Scientist: The target is the bacterial small ribosomal subunit protein bS18: MSSNILTQNDIQFVDYKDVDLLRQFMNPHGRIVSRKKTGLTAKQQRGVEAAIKRARFMGLLPYIQK

The starting design is an antibody Fv: VH: EVQLLESGGRLVQPGGSLTLSCAASGFTFSNFAMSWLRQAPGKGLEWVSGITGGDGSTYYAASVKGRFTISRDNSKNTLYLQMNSLTADDTAVYYCAKDRLNQSRYILLYYWGQGTLVTVSS VL: DIQMTQSPSTLSASVGDRVNITCRASQSIGDYLAWYQQKPGKAPKFLMYKTDILRTGVPSRFSGSGSGTEFTLTISSLQPDDFATYYCQHGTKNSATFGQGTKVEIK

Folding the sequences together gives this model.
């Protein structure tokens, strides 16, 4: 019964090319935010993390250090 | 599930005013950008106005700027369109639409209501 | 202002046909283009975003391609449910512009 940005938009699969959606799960430094802040299920969090990692590898999202 | 229900469309004389409402449910209303669109009978789609989630910044198409005002009441989960100085060119079905993001870099009309008909005629 | 022009305006096709609908932007919009489907008397339905990212539940026979100024919506094998009017749309944070629509009719 999780209510989060994915469930409120009926998003079952987060495509790594969907960078505008993926940025919703990243802080200004480019780190992935915790499930506590996003309300994602464990399965949803894993999917988002995999998509972000793939998007970074493909050059669609930056790696940000600090 | 996301539901958007427009109301308030009716026959109005030229020069008149009208307020449309859109009741929203199934999502955290204040978190998402919203838009009004219209479609004149037998014609294509036209974006009319938008309002962001969060700070509530408002935007208007040139054809309605200065005459229409978009607003939202997050406590009532309701989007509004105040329409003034109506002309026959404003006759259309008006749609309420939800973006999937609270502050979009690009307007996306992810969910739509069923529409409400506004007719401007003598 | 960016103008969006669709072609053809009307397309007649039979079930099973491959259908292509073209959308042209008056200047480059990168890949930020969306497609919508509308049936008579109904609200539009969002199909895809960013040229080729389908909304959940849209059948895989729908696909998109293009970049810059030229974009194509393809239906690989037209089904009865696909007879509708299709609109392309580009938007910025403060405006949106639609093509004039392409009506797909049964032959």
């Amino acid at each position: 019964m999780s209510s989060n940005i994915l469930t409120q938009n009926d998003i079952q699969f987060v495509d790594y090319k969907d960078v505008d959606l993926l940025r919703q799960f990243m802080n200004p430094h480019g780190r992935i935010v915790s499930r506590k802040k996003t309300g994602l299920t464990a399965k949803q969090q894993r999917g988002v993390e995999a998509a972000i990692k793939r998007a970074r590898f493909m050059g669609l999202l930056p790696y940000i250090q600090k | 599930e996301v539901q958007l229900l427009e109301s308030g469309g009716r026959l109005v004389q030229p020069g008149g005013s009208l307020t449309l409402s859109c009741a929203a449910s199934g999502f955290t209303f204040s978190n998402f950008a919203m838009s009004w669109l219209r479609q004149a009978p037998g014609k294509g789609l036209e974006w009319v106005s938008g309002i962001t989630g969060g700070d509530g910044s408002t935007y208007y198409a040139a054809s309605v700027k200065g005459r229409f005002t978009i607003s939202r009441d997050n406590s009532k989960n309701t989007l509004y369109l105040q329409m003034n100085s109506l002309t026959a060119d404003d006759t259309a079905v008006y749609y309420c639409a939800k973006d999937r993001l609270n502050q979009s870099r690009y307007i996306l009309l992810y969910y739509w209501g069923q529409g409400t008909l506004v007719t401007v005629s003598s | 202002d960016i103008q969006m022009t669709q072609s053809p305006s009307t397309l007649s096709a039979s079930v099973g046909d491959r259908v292509n609908i073209t959308c042209r932007a008056s200047q480059s919009i990168g890949d930020y283009l969306a497609w919508y489907q509308q049936k008579p008397g109904k609200a539009p339905k969002f199909l895809m975003y960013k040229t080729d990212i389908l909304r959940t539940g849209v059948p895989s026979r729908f696909s998109g391609s293009g970049s810059g100024t030229e974009f194509t919506l393809t239906i690989s094998s037209l089904q009865p449910d696909d007879f509708a009017t299709y609109y392309c749309q580009h938007g910025t944070k403060n405006s949106a512009t639609f093509g004039q629509g392409t009506k797909v009719e049964i032959k």

How does it sit?

Colleague: The structures and binding effects here are all computed predictions, not experimental findings. Numbering runs sequentially along each chain; residues marked heavy or light are the antibody's, and the rest are the target's.

Heavy CDR-H1 meets the helix bearing target I5, Q8 and N9. CDR-H3 gathers around N9 and reaches toward D18, D20 and Q24. Light CDR-L2 and the neighbouring light Y49 cover target loop residues Q12, K17 and D18.

Scientist: Heavy R100 lies against N9, hydrogen-bonds to it through the backbone and forms a salt bridge with D18, which light Y49 also touches. Does heavy R100M with light Y49I leave binding unchanged?

Colleague: No, predicted binding falls sharply, and the mutant has no reliable placement. Losing two partners of D18 may be responsible, but their effects can't be separated.

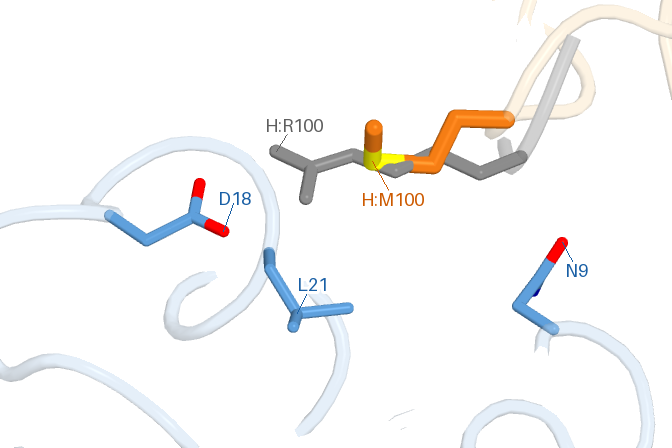
Heavy R100M laid onto the earlier pose, with the old side chain gray, the new one orange and target N9, D18 and L21 blue. The close-ups each come from a single predicted structure, whose polar contacts are dashed; a bond that most other predictions lack is treated as absent in the text.

Scientist: Light D52 forms a salt bridge with K17. What's light D52N likely to do to binding?

Colleague: Likely nothing, and it isn't kept. Asparagine hydrogen-bonds to K17 instead, so the charge pairing seems dispensable.

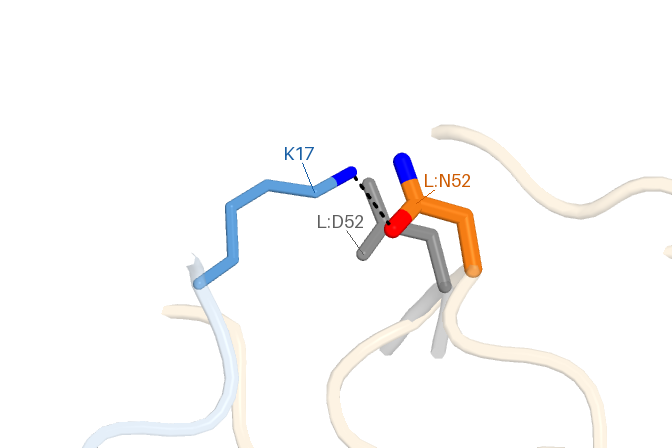
Light D52N beside target K17.

Scientist: Light Y32, in CDR-L1, grazes D20. Which binds more tightly, the light Y32I mutant or the best design so far?

Colleague: The best design so far is predicted to. Isoleucine makes no lasting target contact, perhaps because it lacks tyrosine's reach and polar tip.

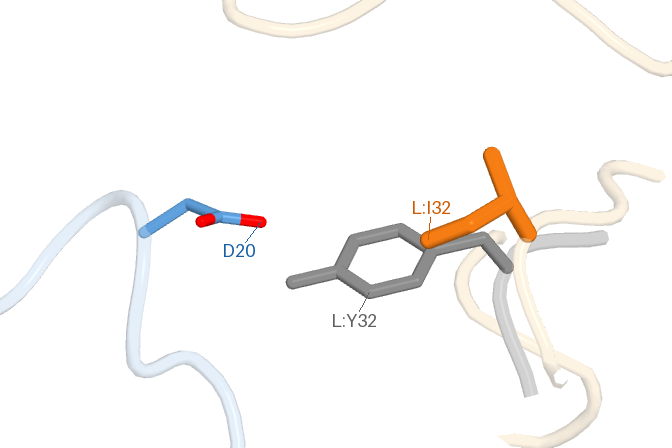
Light Y32I with target D20.

Scientist: Back to heavy R100, against N9 and D18. Does heavy R100W reduce the hold on the target?

Colleague: Yes, the predicted hold is reduced, and the pose is uncertain. The bulky double ring may fit poorly between those residues.

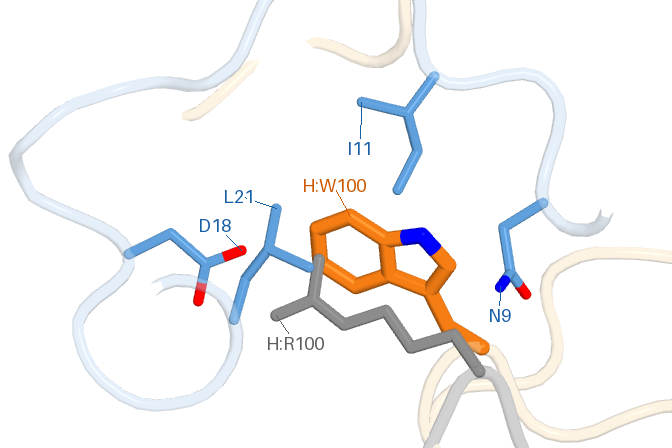
Heavy R100W with target N9, I11, D18 and L21.

Scientist: Heavy L108, in CDR-H3, has no consistent target contact. True or false: the heavy L108N mutant binds less tightly.

Colleague: True, in the prediction, and no dependable pose emerges. Target contacts don't explain it; leucine may support the loop's shape.

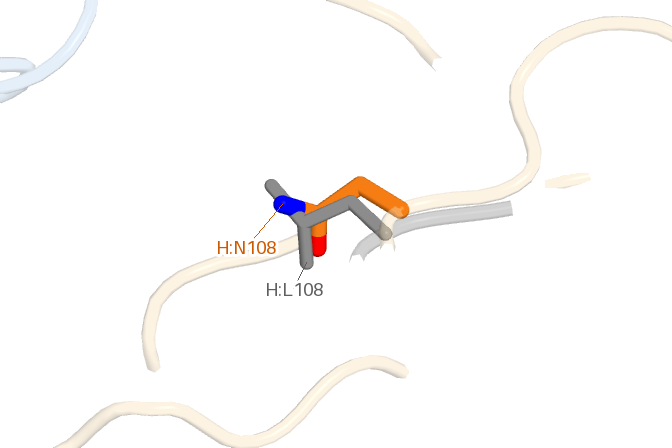
Heavy L108N, with no target residue close enough to draw.

Scientist: Light T56, in CDR-L2, rests against Q12. Does light T56N leave binding unchanged?

Colleague: No, predicted binding goes up, making this the best design so far. Asparagine keeps the Q12 contact and adds a hydrogen bond to D10, probably because its amide reaches farther than threonine's hydroxyl.

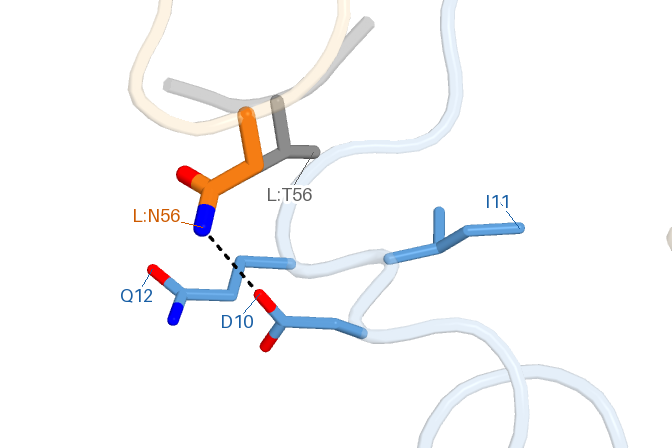
Light T56N with target D10, I11 and Q12.

Scientist: Light N56 now meets D10 and Q12, while heavy R100 holds N9 and D18. What's heavy R100N with light N56D likely to do?

Colleague: Likely diminish binding greatly, with no trustworthy pose. Aspartate could repel D10, and asparagine may be too short to span N9 and D18. Either or both could matter.

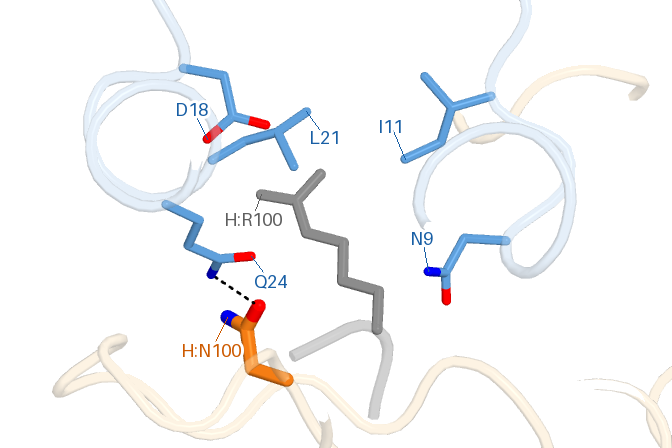
Heavy R100N with target N9, I11, D18, L21 and Q24.

Scientist: Heavy L101 touches D20 and Q24; light I53 touches D15, K17 and D18. Which binds more tightly, the mutant with heavy L101Y and light I53P or the best design so far?

Colleague: The best design so far, by a wide predicted margin. The mutant's placement is unresolved. Tyrosine might crowd the target helix, and proline might distort CDR-L2.

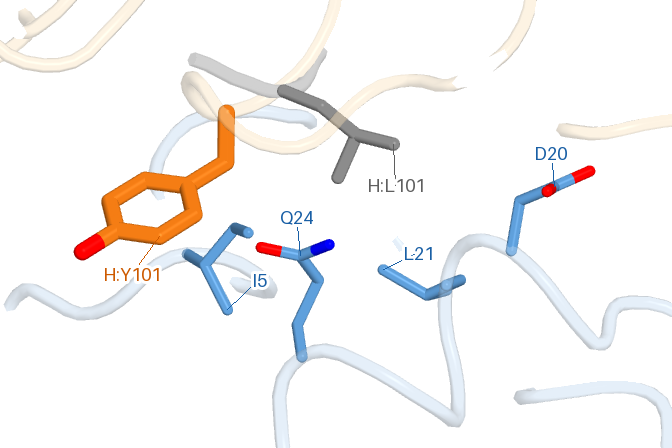
Heavy L101Y laid onto the earlier pose, with target I5, D20, L21 and Q24.

Scientist: Heavy Y110 sits against N9, and light K50 only brushes K17, V19 and D20. Does heavy Y110F with light K50R reduce the hold?

Colleague: No, the predicted hold becomes firmer, and both replacements are kept. Heavy F110 touches I11 as well as N9, and light R50 hydrogen-bonds to the backbone of K17. Heavy L101 gains L21, while light Y32 loses its packing against D20 and light I53 against D18. Better hydrophobic contact or the new hydrogen bond could explain the gain; neither replacement is isolated.

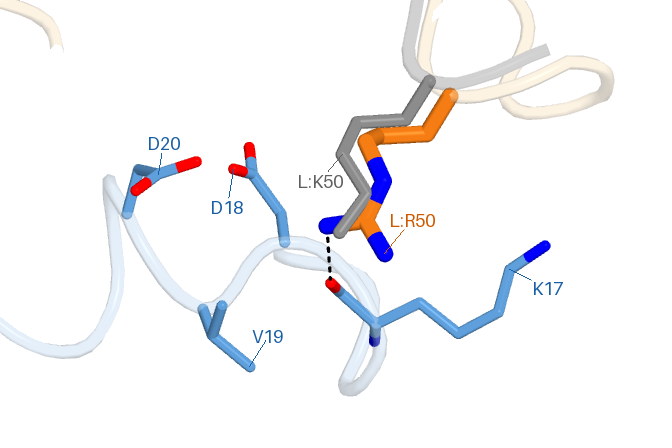
Light K50R with target K17, D18, V19 and D20.

Scientist: Heavy F32 covers I5 and Q8, and light I53 meets D15 and K17. True or false: the mutant with heavy F32G and light I53L binds less tightly.

Colleague: True, predicted binding is far weaker, without a settled pose. Glycine strips away the ring facing the helix, a plausible cause, though leucine's different branching could contribute.

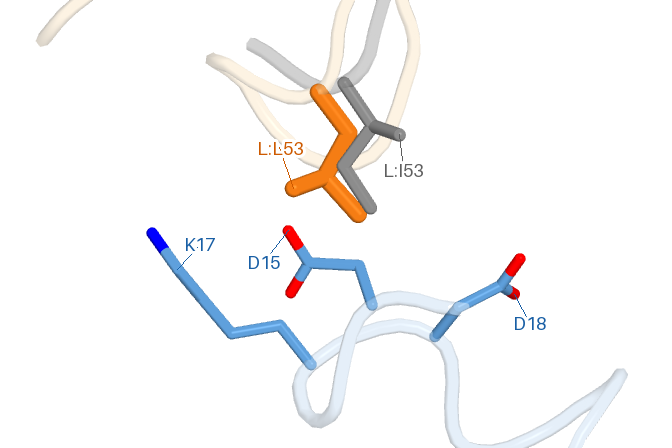
Light I53L with target D15, K17 and D18.

Scientist: Light R50 bonds to the backbone of K17, and light D52 pairs with its charge. Does light R50D with light D52S leave binding unchanged?

Colleague: No, computed binding drops steeply, and the placement is unreliable. Aspartate can't donate arginine's hydrogen bond and may be repelled by D18, though serine's share is unknown.

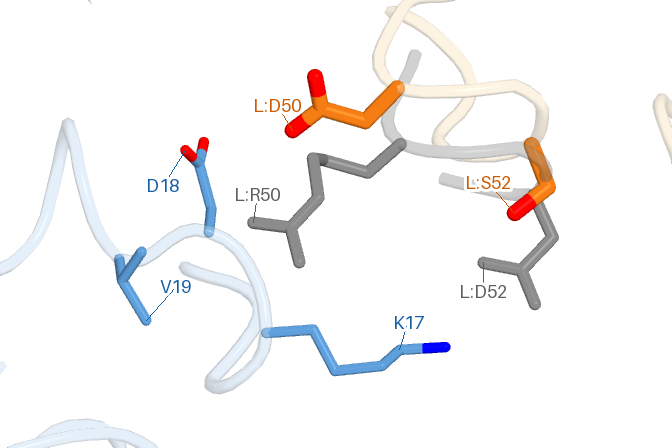
Light R50D and light D52S with target K17, D18 and V19.

Scientist: In CDR-H3, heavy Y106 skims D20, while heavy Y111 lies against N9 and hydrogen-bonds to its backbone. What's heavy Y106R with heavy Y111D likely to do?

Colleague: Likely diminish binding severely. Heavy R106 still only skims D20, but heavy D111 loses regular target contact, and heavy R100 stops pressing against N9. That suggests a disrupted grip on N9, without isolating either replacement.

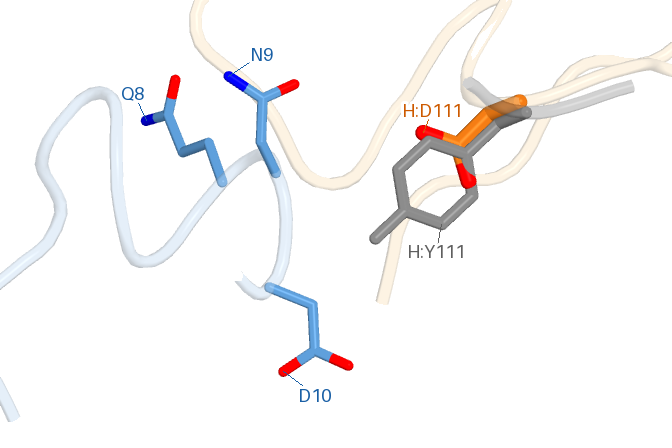
Heavy Y111D with target Q8, N9 and D10.

Scientist: Light N56 touches D10 and Q12, hydrogen-bonding to D10. Which binds more tightly, the light N56Y mutant or the best design so far?

Colleague: The best design so far is expected to, by a lot. Tyrosine retains Q12 but loses D10, suggesting that a compact donor suits this spot.

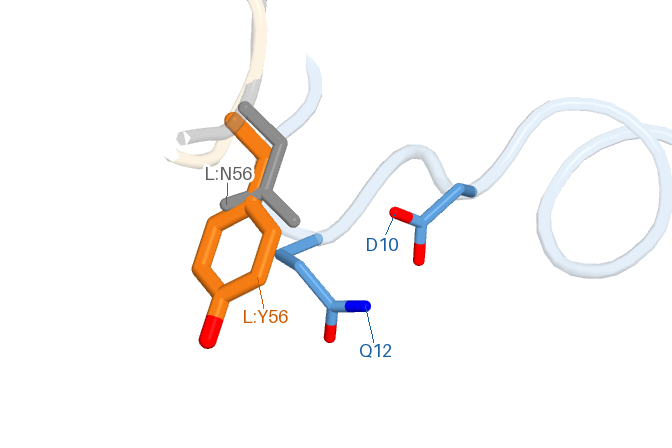
Light N56Y with target D10 and Q12.

Scientist: Heavy R105 forms a salt bridge with D20 but lies near positively charged R23. Light Y32 grazes V19 and D20. Does heavy R105E with light Y32P reduce the hold?

Colleague: Yes, the modelled hold is reduced. Glutamate hardly reaches D20, and proline makes no lasting contact. Heavy F110 loses I11, though light I53 regains D18. Losing the salt bridge may outweigh any relief near R23, and proline may carry its own cost.

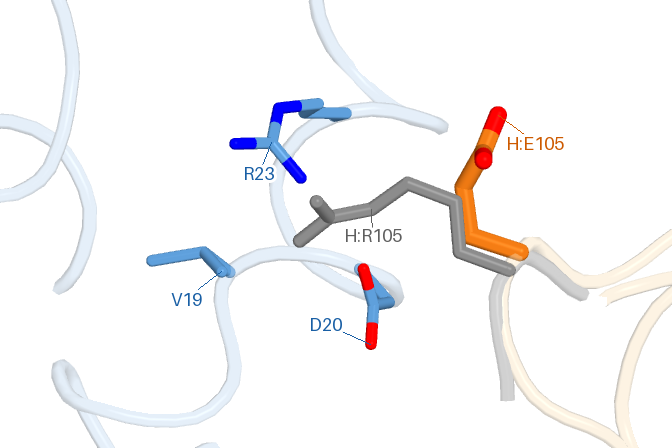
Heavy R105E with target V19, D20 and R23.

Scientist: Take heavy F32 again, against I5 and Q8. True or false: the heavy F32N mutant binds less tightly.

Colleague: True, far less tightly in the prediction, with no clear pose. This single replacement suggests that the helix needs a broad nonpolar surface, which neither asparagine nor glycine supplies.

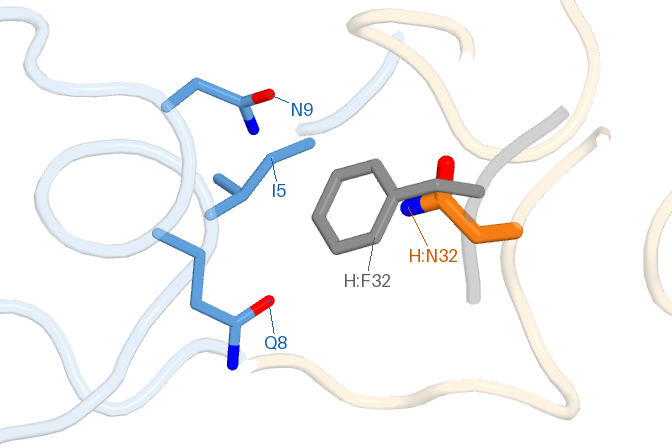
Heavy F32N with target I5, Q8 and N9.

Scientist: Heavy L101 nestles against D20, L21 and Q24. Does heavy L101Y alone leave binding unchanged?

Colleague: No, predicted binding falls a long way, and the pose is again uncertain. Tyrosine is harmful even without light I53P, probably because its ring is too large here.

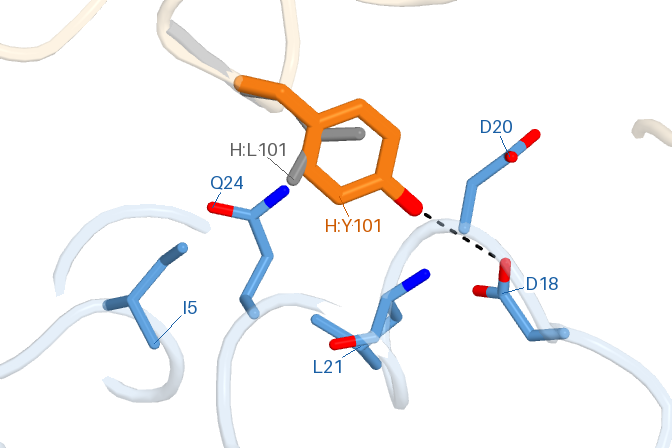
Heavy L101Y with target I5, D18, D20, L21 and Q24.

Scientist: Heavy R100 still has its N9 contacts and its salt bridge with D18. What's heavy R100Y likely to do?

Colleague: Likely enhance binding, so it joins the best design so far. Tyrosine preserves the N9 contacts, lies against D18 and L21, and hydrogen-bonds to D18. A single ring with a polar tip may combine fit and bonding in a way methionine, asparagine and tryptophan don't, although those appear in different sequence backgrounds.

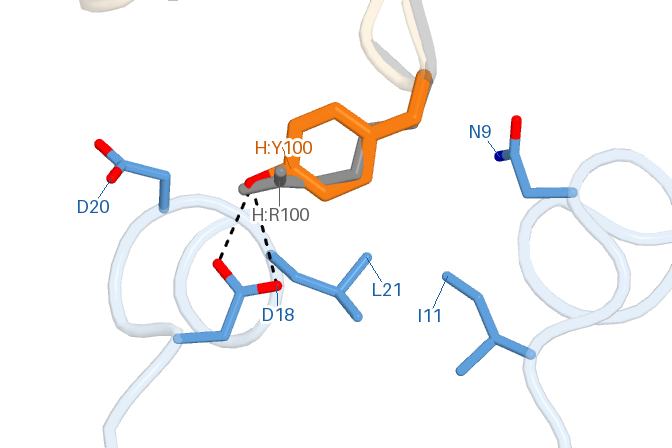
Heavy R100Y with target N9, I11, D18, D20 and L21.

Scientist: Light D52 still pairs with K17. Which binds more tightly, the light D52G mutant or the best design so far?

Colleague: Neither; they look equivalent in the prediction, and aspartate stays. Glycine has no persistent contact, while light I53 regains D18. As with asparagine, the salt bridge appears to add little.

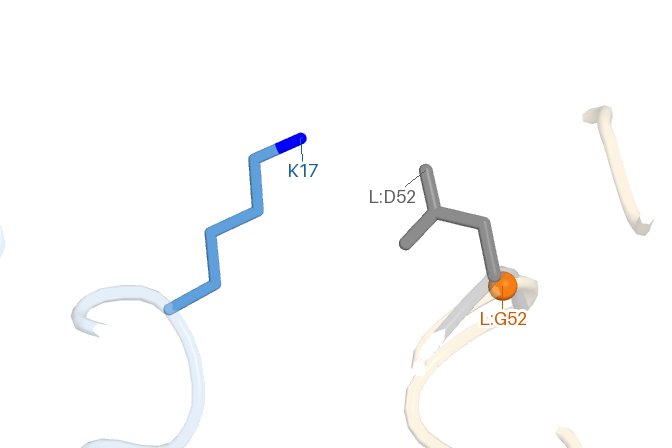
Light D52G with target K17.

Scientist: Which design comes out best overall?

Colleague: The one carrying heavy R100Y, heavy Y110F, light K50R and light T56N. It is predicted to bind far better than the start, with a confidently modelled interface.

Its sequence is: VH: EVQLLESGGRLVQPGGSLTLSCAASGFTFSNFAMSWLRQAPGKGLEWVSGITGGDGSTYYAASVKGRFTISRDNSKNTLYLQMNSLTADDTAVYYCAKDYLNQSRYILLFYWGQGTLVTVSS VL: DIQMTQSPSTLSASVGDRVNITCRASQSIGDYLAWYQQKPGKAPKFLMYRTDILRNGVPSRFSGSGSGTEFTLTISSLQPDDFATYYCQHGTKNSATFGQGTKVEIK

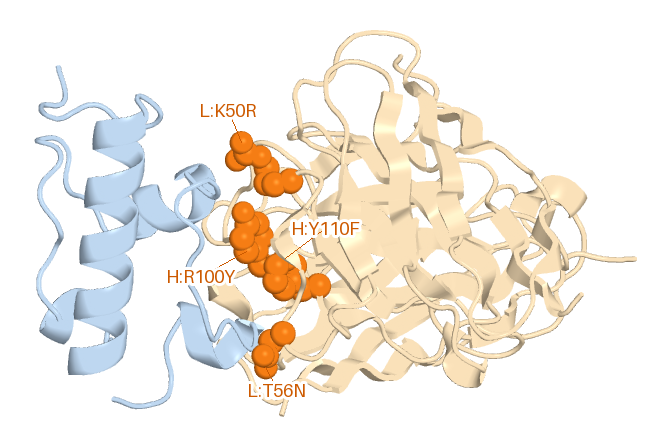
The final complex, with the target pale blue, the binder pale orange and side chains differing from the start as orange spheres.

Scientist: What does this target want from a binder?

Colleague: The predictions favor a close grip on I5, Q8 and N9: aromatic rings at heavy F27, F32, F110 and Y111, with hydrogen bonds from heavy T28 and K98. Of those, heavy F27, T28 and K98 are supported by contacts alone. Around D18 and L21, the favored side chains are a hydroxyl-tipped ring at heavy 100 and a moderately sized hydrophobe, leucine, at heavy 101.

Along the target loop, they favor hydrogen-bond donors: compact light N56 for D10, light Y49 for D18, and light R50 for the K17 backbone, though its benefit can't be separated from heavy F110's. Target D20 takes a salt bridge from heavy R105 and, in the final model, a hydrogen bond from light Y32. Light 52 tolerates losing its charge.

They disfavor shrinking heavy F32, putting tyrosine at heavy 101 or light 56, tryptophan at heavy 100, isoleucine at light 32, or asparagine at heavy 108. New negative charges also look best avoided against this aspartate-rich surface: every mutant adding one is predicted to bind worse, although each carries a second replacement.